# Designing a minibinder for glycine cleavage system H protein

The target is bacterial glycine cleavage system H protein.

Target sequence: MNNTPDHLRYATSHEWALLNADGTVSVGITDHAQEALGDIVYLELPALNSRLERGQQAGIVESVKAASDIYAPISGTVIEVNDTLTEAPEGINSHPYDSWFYKLQPTDVKELDLLLDAAGYQASV

Starting binder sequence: SREELEAELQEHKRMARDFFRPVGDIRQELRELAAAGPSPENEAEAEKARERARIYAFHAGEELEKIEELKEALAQ

Computed backbone of the complex, before any changes:
């Protein structure tokens, strides 16, 4: 029974998005995704200050089972990258919803409405 | 011993990460060459970069196999 928090928005490509109080958006991967990937050994994240379009490849996760592309769930500018996580990527396996990868300043926060809620994501997996 | 297997596991995870890092750097190089547009010079540089990446990815794969073996041993 995978945990799918109700307060997050989800992409069908298995990214979660959290709208923070300051208007930024945190991005990570779901519990379902980390379980399918297995032990994560390397994380390639987007460059700080880079501009991403919704659906653009933002990074790569390497695990013992597979490599998986990570896509931007919304358009925005990368304003923060979780360097602590890149040094210890196993945190994604242990605490996927505390393990944010990067933060976006969104171009248009209404793009979050294009993402799935928790029920929609659970139906899709 | 379990302690020895766990230390080996952590060592191979670190080595896998160290082999993947240059693959990631080369992916960025390839994106920059693609953005610069097609030319014989850019394609030649891209092919050299891809060959270097294949070598690093091969070694990373060897580490991943060892990690799986160690995980199986620790599950006993």
């Amino acid at each position: 029974m995978n945990n799918t928090p109700d307060h997050l928005r989800y992409a069908t490509s298995h990214e979660w998005a959290l709208l923070n109080a300051d208007g930024t958006v945190s991005v990570g991967i779901t519990d379902h995704a980390q379980e399918a990937l297995g032990d994560i050994v390397y994380l390639e994240l987007p460059a700080l200050n880079s501009r991403l379009e919704r659906g653009q490849q933002a990074g790569i996760v390497e695990s013992v089972k597979a490599a998986s592309d990570i896509y931007a769930p919304i358009s925005g500018t990368v304003i923060e990258v979780n360097d602590t996580l890149t040094e210890a990527p196993e945190g994604i396996n242990s605490h996927p919803y505390d393990s944010w990868f990067y933060k976006l300043q969104p171009t248009d926060v209404k793009e979050l409405d294009l993402l799935l809620d928790a029920a929609g994501y659970q139906a899709s997996v | 011993s379990r302690e020895e297997l766990e230390a080996e596991l952590q060592e191979h995870k670190r080595m896998a990460r160290d082999f993947f890092r240059p693959v990631g750097d080369i992916r960025q190089e390839l994106r920059e060459l693609a953005a610069a547009g097609p030319s014989p010079e850019n394609e030649a540089e891209a092919e050299k970069a891809r060959e270097r990446a294949r070598i690093y990815a091969f070694h990373a794969g060897e580490e991943l196999e060892k990690i799986e073996e160690l995980k199986e041993a620790l599950a006993q």

Every structure and every verdict on binding here comes from computed predictions, with nothing measured.

## The hydrophobic patch around target Val41, Tyr42 and Val64

What happens when the binder's phenylalanine 20 is mutated to leucine and its lysine 71 to histidine? Predicted affinity decreases, so the starting design remains the template, the best design so far on which each step builds. In it, Phe20 rests against target Val41, Tyr42 and Glu62, while Lys71 forms a salt bridge with target Asp39. The variant cannot be placed reliably on the target. Leucine offers less surface than an aromatic ring and histidine is usually uncharged, so either mutation could be responsible.

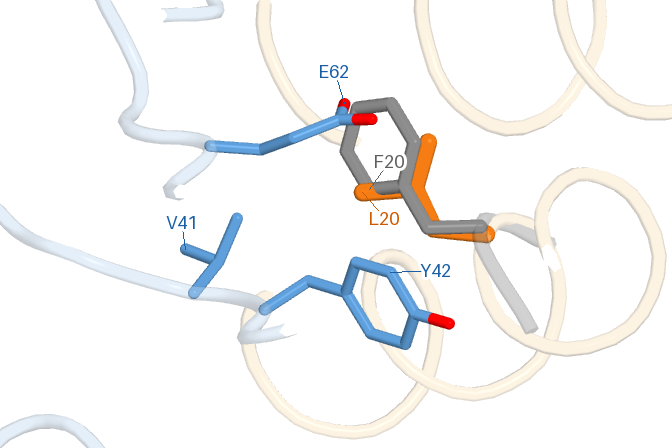
Phenylalanine 20 to leucine, with the old side chain in gray, the new one in orange, and target Val41, Tyr42 and Glu62 in blue. These views use one predicted model apiece and draw its polar contacts as dashes; a bond that most other predictions lack is treated as absent in the text.

How does the binder fare with arginine 21 to glutamine and leucine 64 to glycine? The result is a large predicted loss, and neither is kept. Arg21 only grazes target Tyr42, whereas Leu64, on the second helix, lies against target Val41 and Val64. No dependable complex emerges for the variant. Glycine removes a hydrophobic side chain and tends to destabilize helices, a plausible cause, although it is not tested alone.

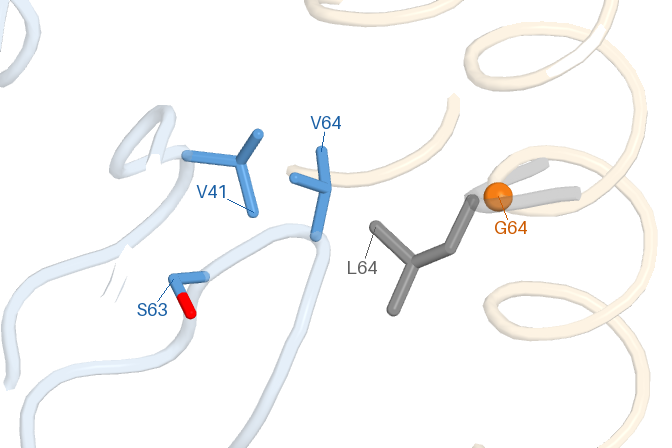
Leucine 64 to glycine, laid onto the template's pose beside target Val41, Ser63 and Val64.

What does isoleucine 67 to phenylalanine do on its own? This variant is expected to be a weaker binder and is set aside. Ile67 touches target Val64, and with phenylalanine there the binder's placement becomes uncertain. Both side chains are hydrophobic, which suggests that size and shape also matter here.

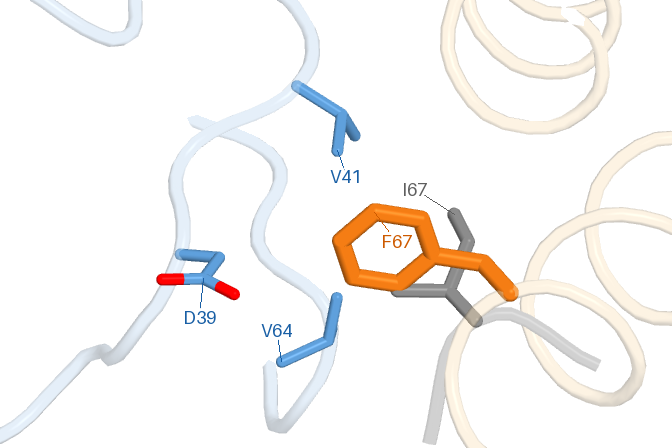
Isoleucine 67 to phenylalanine, with target Asp39, Val41 and Val64.

What follows from arginine 21 to isoleucine together with glutamate 68 to leucine? They bring a predicted gain, and both enter the template. Ile21 settles against target Tyr42, which arginine hardly reached. Leu68 contacts target Val64 as glutamate did, but offers that nonpolar residue a nonpolar partner. Binder Arg17 also gains a hydrogen bond to the backbone of target Thr86. Better hydrophobic matching is a likely explanation, with the credit belonging to the pair.

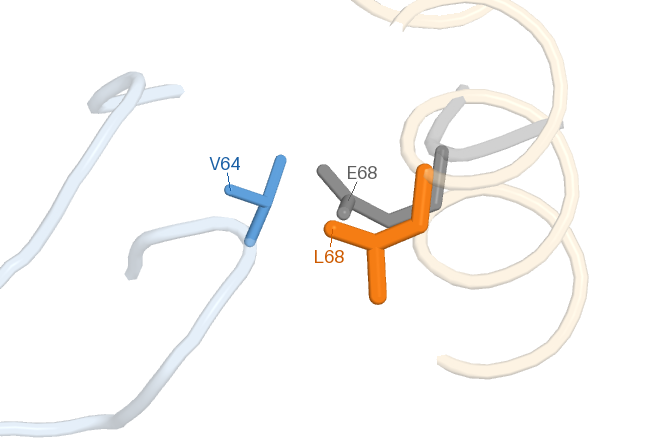
Glutamate 68 to leucine, next to target Val64.

## The edges of the interface and the helices beyond

Does leucine 9 to valine make a difference? Predicted affinity increases, and Val9 is carried forward. Neither side chain at this position in the first helix keeps any steady contact with the target, so the contacts do not explain the result.

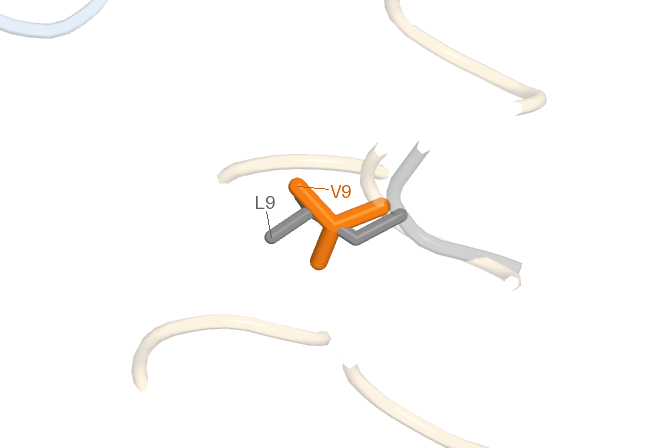
Leucine 9 to valine, with no target residue near enough to draw.

What about arginine 31 to lysine with leucine 64 to isoleucine? Predicted affinity is essentially unchanged, and the template stays as it is. Lys31 gives up the salt bridge that arginine made with target Glu44. Ile64 keeps leucine's contact with target Val64 but not with Val41, and binder Ile21 loses its packing against target Tyr42. These contacts appear dispensable in this setting, or else something less visible offsets their loss.

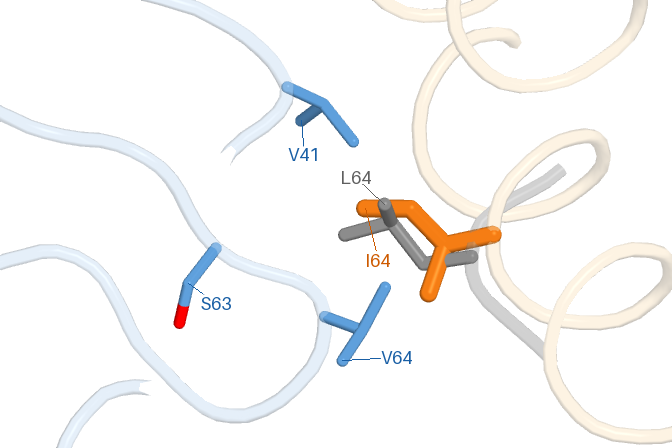
Leucine 64 to isoleucine, with target Val41, Ser63 and Val64.

How does the design respond to lysine 48 to glutamate and alanine 57 to lysine? It is expected to be a stronger binder, and it becomes the template. Both positions lie on the second helix, and neither has a lasting target contact before or after. The mutations redistribute charge on the binder, but no direct interaction accounts for the outcome, and their effects cannot be separated.

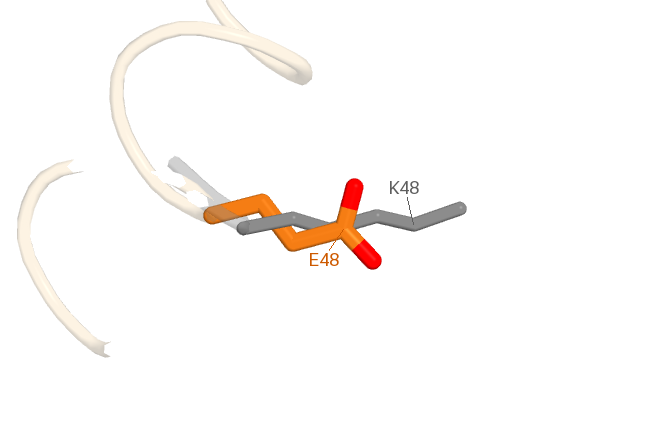
Lysine 48 to glutamate, with no target residue close enough to show.

What is the effect of glutamate 45 to leucine, on the same helix? Predicted affinity holds about level, and the mutation is not adopted. A charged side chain becomes a hydrophobic one, but neither engages the target.

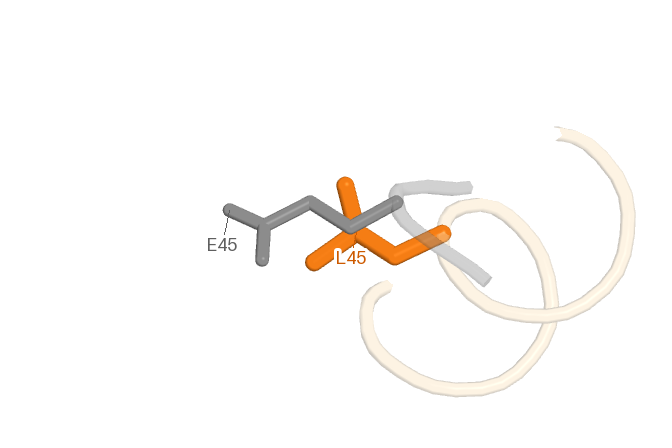
Glutamate 45 to leucine, with no target residue in drawing range.

And what of the binder's neighboring alanine 44 to glutamate? There is no clear predicted gain or loss, so alanine stays. This position also lacks steady target contact in either form. Simply adding negative charge to this stretch does not seem to be enough to help.

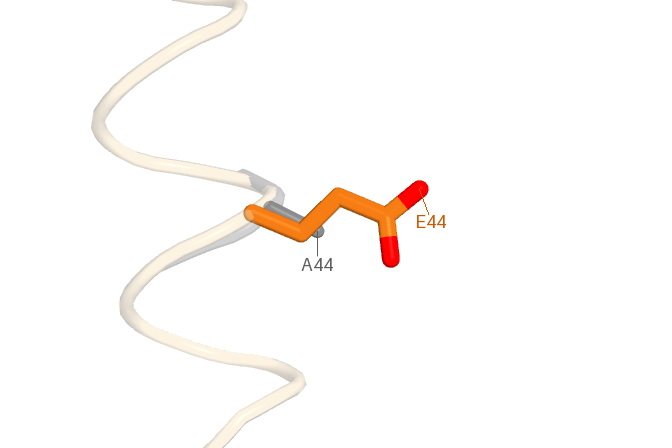
Binder alanine 44 to glutamate, with no target residue nearby to display.

## The face over target Tyr42, Val64 and Thr86

What comes of arginine 17 to tyrosine combined with phenylalanine 20 to glutamate? Predicted affinity decreases sharply, and the pair is dropped. In the template, Arg17 hydrogen-bonds to the backbone of target Thr86 and leans on Glu87, while Phe20 covers target Val41, Tyr42 and Glu62. The variant has no trustworthy bound arrangement. Glutamate would bring a negative charge to a largely nonpolar spot beside target Glu62, and tyrosine may not reproduce arginine's hydrogen bond.

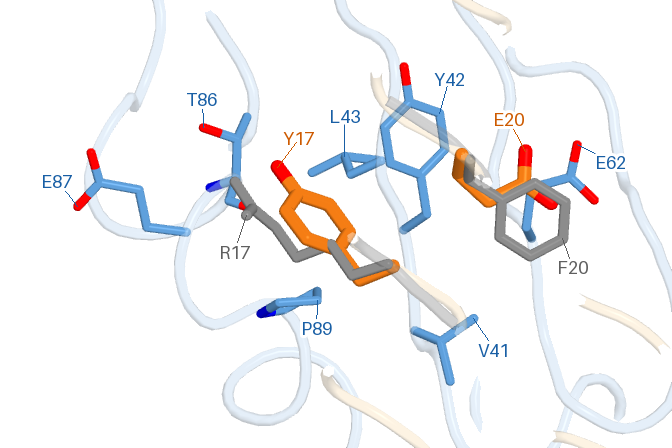
Arginine 17 to tyrosine and phenylalanine 20 to glutamate, overlaid on the template's pose near target Val41, Tyr42, Glu62, Thr86 and Glu87.

What if isoleucine 21 to arginine and leucine 68 to glutamate restore the starting residues there? The outcome is a predicted loss, so Ile21 and Leu68 remain. Arg21 only brushes target Tyr42, and Glu68 scarcely meets target Val64. Binder Arg17 picks up contact with target Pro89 but loses its hydrogen bond to Thr86. This mirrors the earlier step and supports the value of the hydrophobic pair in a second background.

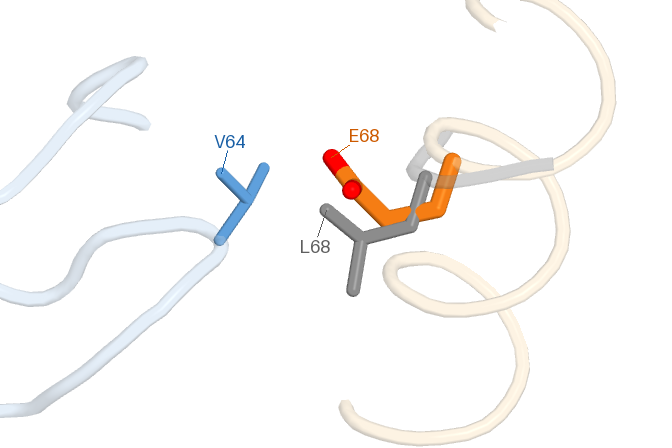
Leucine 68 to glutamate, beside target Val64.

## Target Asp39, Glu44 and Glu62 and the surface they flank

Where do arginine 17 to glutamine and arginine 27 to asparagine lead? The design is expected to be a much weaker binder and is not retained. Arg27 forms salt bridges with target Glu44 and Glu62 and lies against Ile60, whereas the shorter, neutral Asn27 touches and hydrogen-bonds to Glu44 only. Gln17 trades target Thr86 and Glu87 for a hydrogen bond to the backbone of Val41. Elsewhere, binder Lys13 parts from target Asp39, and binder Ala16 from target Val41. Removing positive charge opposite an acidic surface probably costs more than the new hydrogen bonds return.

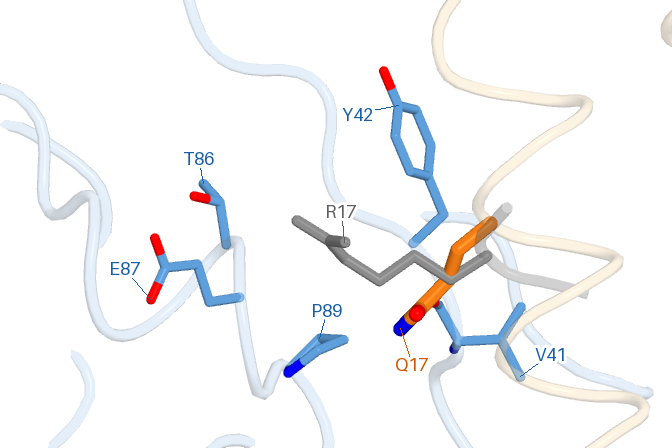
Arginine 17 to glutamine, with target Val41, Tyr42, Thr86, Glu87 and Pro89.

How do lysine 13 to leucine and arginine 27 to leucine compare with the template? They produce a large predicted loss and are discarded. Lys13 contacts target Val41 and pairs with Asp39, while Arg27 pairs with target Glu44 and Glu62. The variant's position on the target is unresolved. Leucine can supply nonpolar contact but cannot form salt bridges, which suggests that charge matters at one or both sites.

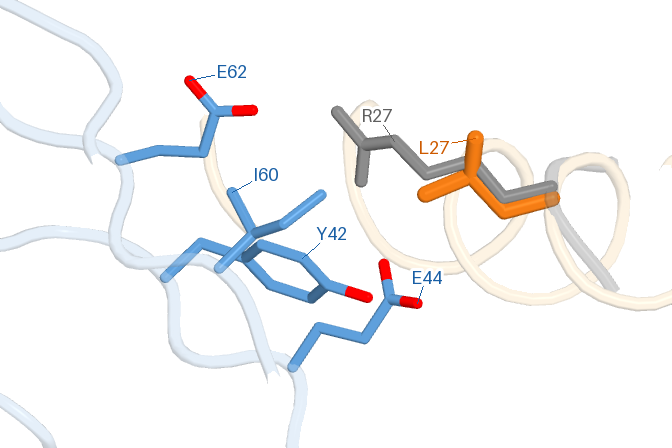
Arginine 27 to leucine, superimposed on the template's pose with target Tyr42, Glu44, Ile60 and Glu62.

What results from phenylalanine 20 to lysine with leucine 68 to tyrosine? Predicted affinity decreases steeply, leaving the template unchanged. Phe20 sits on target Val41, Tyr42 and Glu62, and Leu68 on target Val64, but their replacements cannot be placed with confidence. Although lysine might pair with target Glu62, it lacks the ring's flat nonpolar face. Tyrosine is bulkier and more polar than leucine and may contribute too.

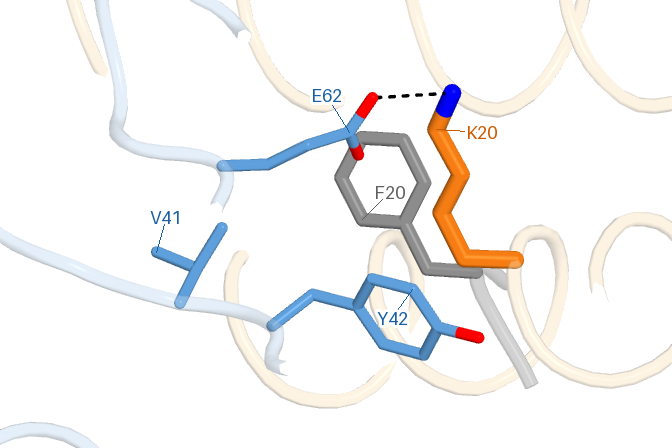
Phenylalanine 20 to lysine, with target Val41, Tyr42 and Glu62.

What happens with arginine 17 to histidine and phenylalanine 20 to tryptophan? This too is expected to be a far weaker binder, and neither mutation is kept. No reliable model shows what becomes of Arg17's bond to target Thr86 or of Phe20's seat by target Tyr42. Tryptophan remains aromatic but may be too large, while histidine lacks arginine's reach and dependable charge. The step cannot distinguish these possibilities.

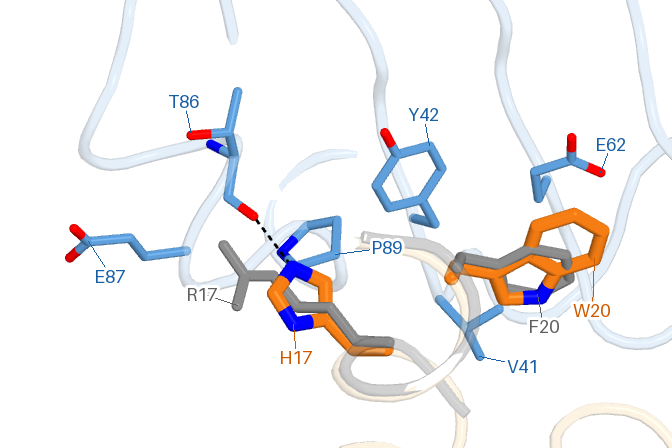
Arginine 17 to histidine and phenylalanine 20 to tryptophan, with target Val41, Tyr42, Glu62, Thr86, Glu87 and Pro89.

How does the binder take alanine 16 to isoleucine alongside arginine 27 to histidine? The predicted loss is large, and the template stands. Small Ala16 fits against target Val41, and Arg27 spans target Glu44, Ile60 and Glu62. The variant yields no convincing complex. Isoleucine may crowd the interface, and histidine is probably too short and too weakly charged to stand in for arginine.

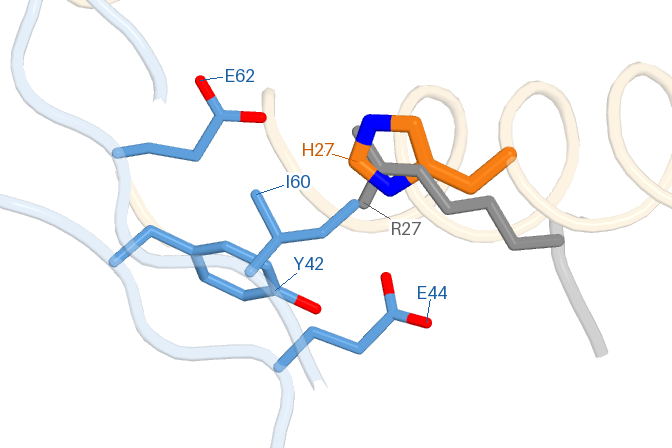
Arginine 27 to histidine, with target Tyr42, Glu44, Ile60 and Glu62.

What does arginine 27 to lysine do by itself? Predicted affinity decreases greatly, so arginine stays. Lys27 keeps a salt bridge with target Glu44 but loses Glu62 and Ile60. Other contacts lapse as well: binder Ala16 with target Val41, binder Arg17 with target Glu87, and binder Arg31 with target Glu44. Because this mutation comes alone and preserves charge, it indicates that a positive charge is not sufficient. Arginine's length and broad, flat guanidinium group may help seat the first helix.

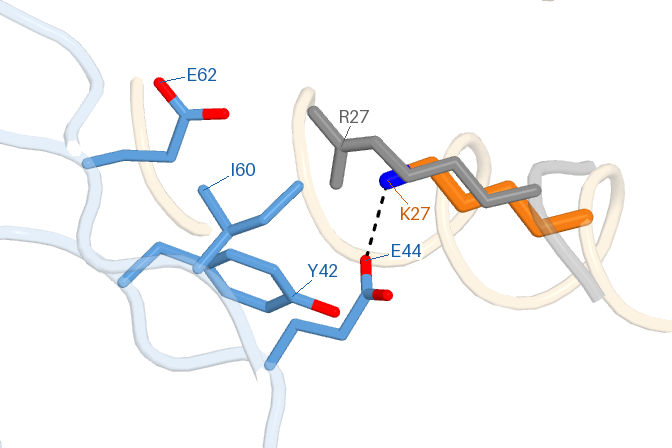
Arginine 27 to lysine, with target Tyr42, Glu44, Ile60 and Glu62.

What is the effect of proline 22 to arginine with lysine 71 to glutamine? Predicted affinity increases, and both join the template. Position 22 has no steady target contact either way, while Gln71 replaces the salt bridge to target Asp39 with a hydrogen bond. Binder Arg27 gains packing against target Glu44 but loses its salt bridge to Glu62. Binder Ala16 also leaves target Val41, and binder Arg31 no longer pairs with target Glu44. The contacts alone do not explain the gain. Replacing proline may give a more regular first helix, but neither mutation is isolated.

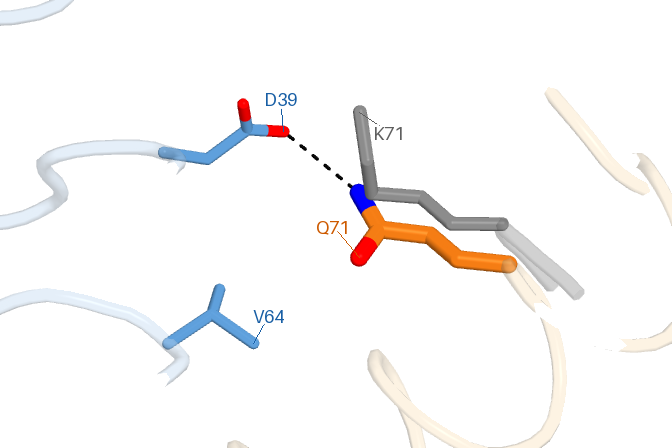
Lysine 71 to glutamine, with target Asp39 and Val64.

## The whole interface

That template is the best design overall. It has a confidently modelled interface and is expected to be a far stronger binder than the start. Its new residues are Val9, Ile21, Arg22, Glu48, Lys57, Leu68 and Gln71.

Final binder sequence: SREELEAEVQEHKRMARDFFIRVGDIRQELRELAAAGPSPENEAEAEEARERARIYKFHAGEELEKILELQEALAQ

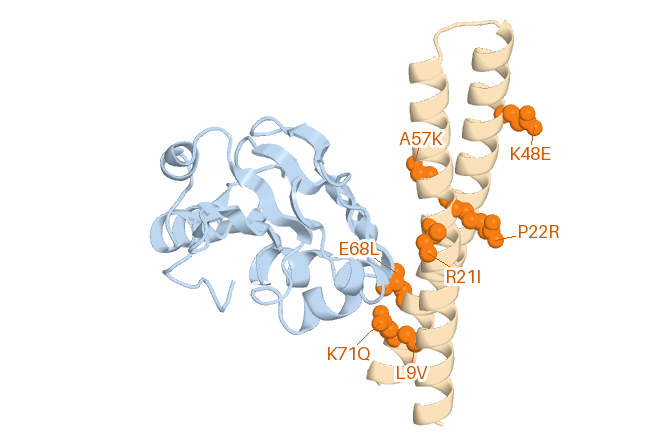
The final complex, with the target in pale blue, the binder in pale orange, and side chains that differ from the start as orange spheres.

The predictions most clearly favor arginine at binder position 27, against target Glu44 and Ile60. Every variant that replaces it shows a large predicted loss, even with lysine alone, although the best design does without its salt bridge to target Glu62. They also favor retaining Phe20 over target Val41, Tyr42 and Glu62, Lys13 at target Asp39, and Arg17 at the backbone of target Thr86. That evidence is less direct, since these positions change only in paired mutations.

Around the hydrophobic patch, the predictions favor medium-sized aliphatic side chains: Ile21 on target Tyr42, and Leu64, Ile67 and Leu68 around target Val64. At binder position 71, a neutral hydrogen-bond donor can serve target Asp39, at least alongside Arg22. Positions away from the target deserve attention too, as Val9 and the Glu48 and Lys57 pair bring predicted gains without steady contact.

On the binder, the predictions argue against replacing Arg27, placing phenylalanine at 67, or returning both 21 and 68 to their charged starting residues. With the caution due to paired mutations, they also disfavor glycine at 64 and a charged, smaller or larger side chain in place of Phe20.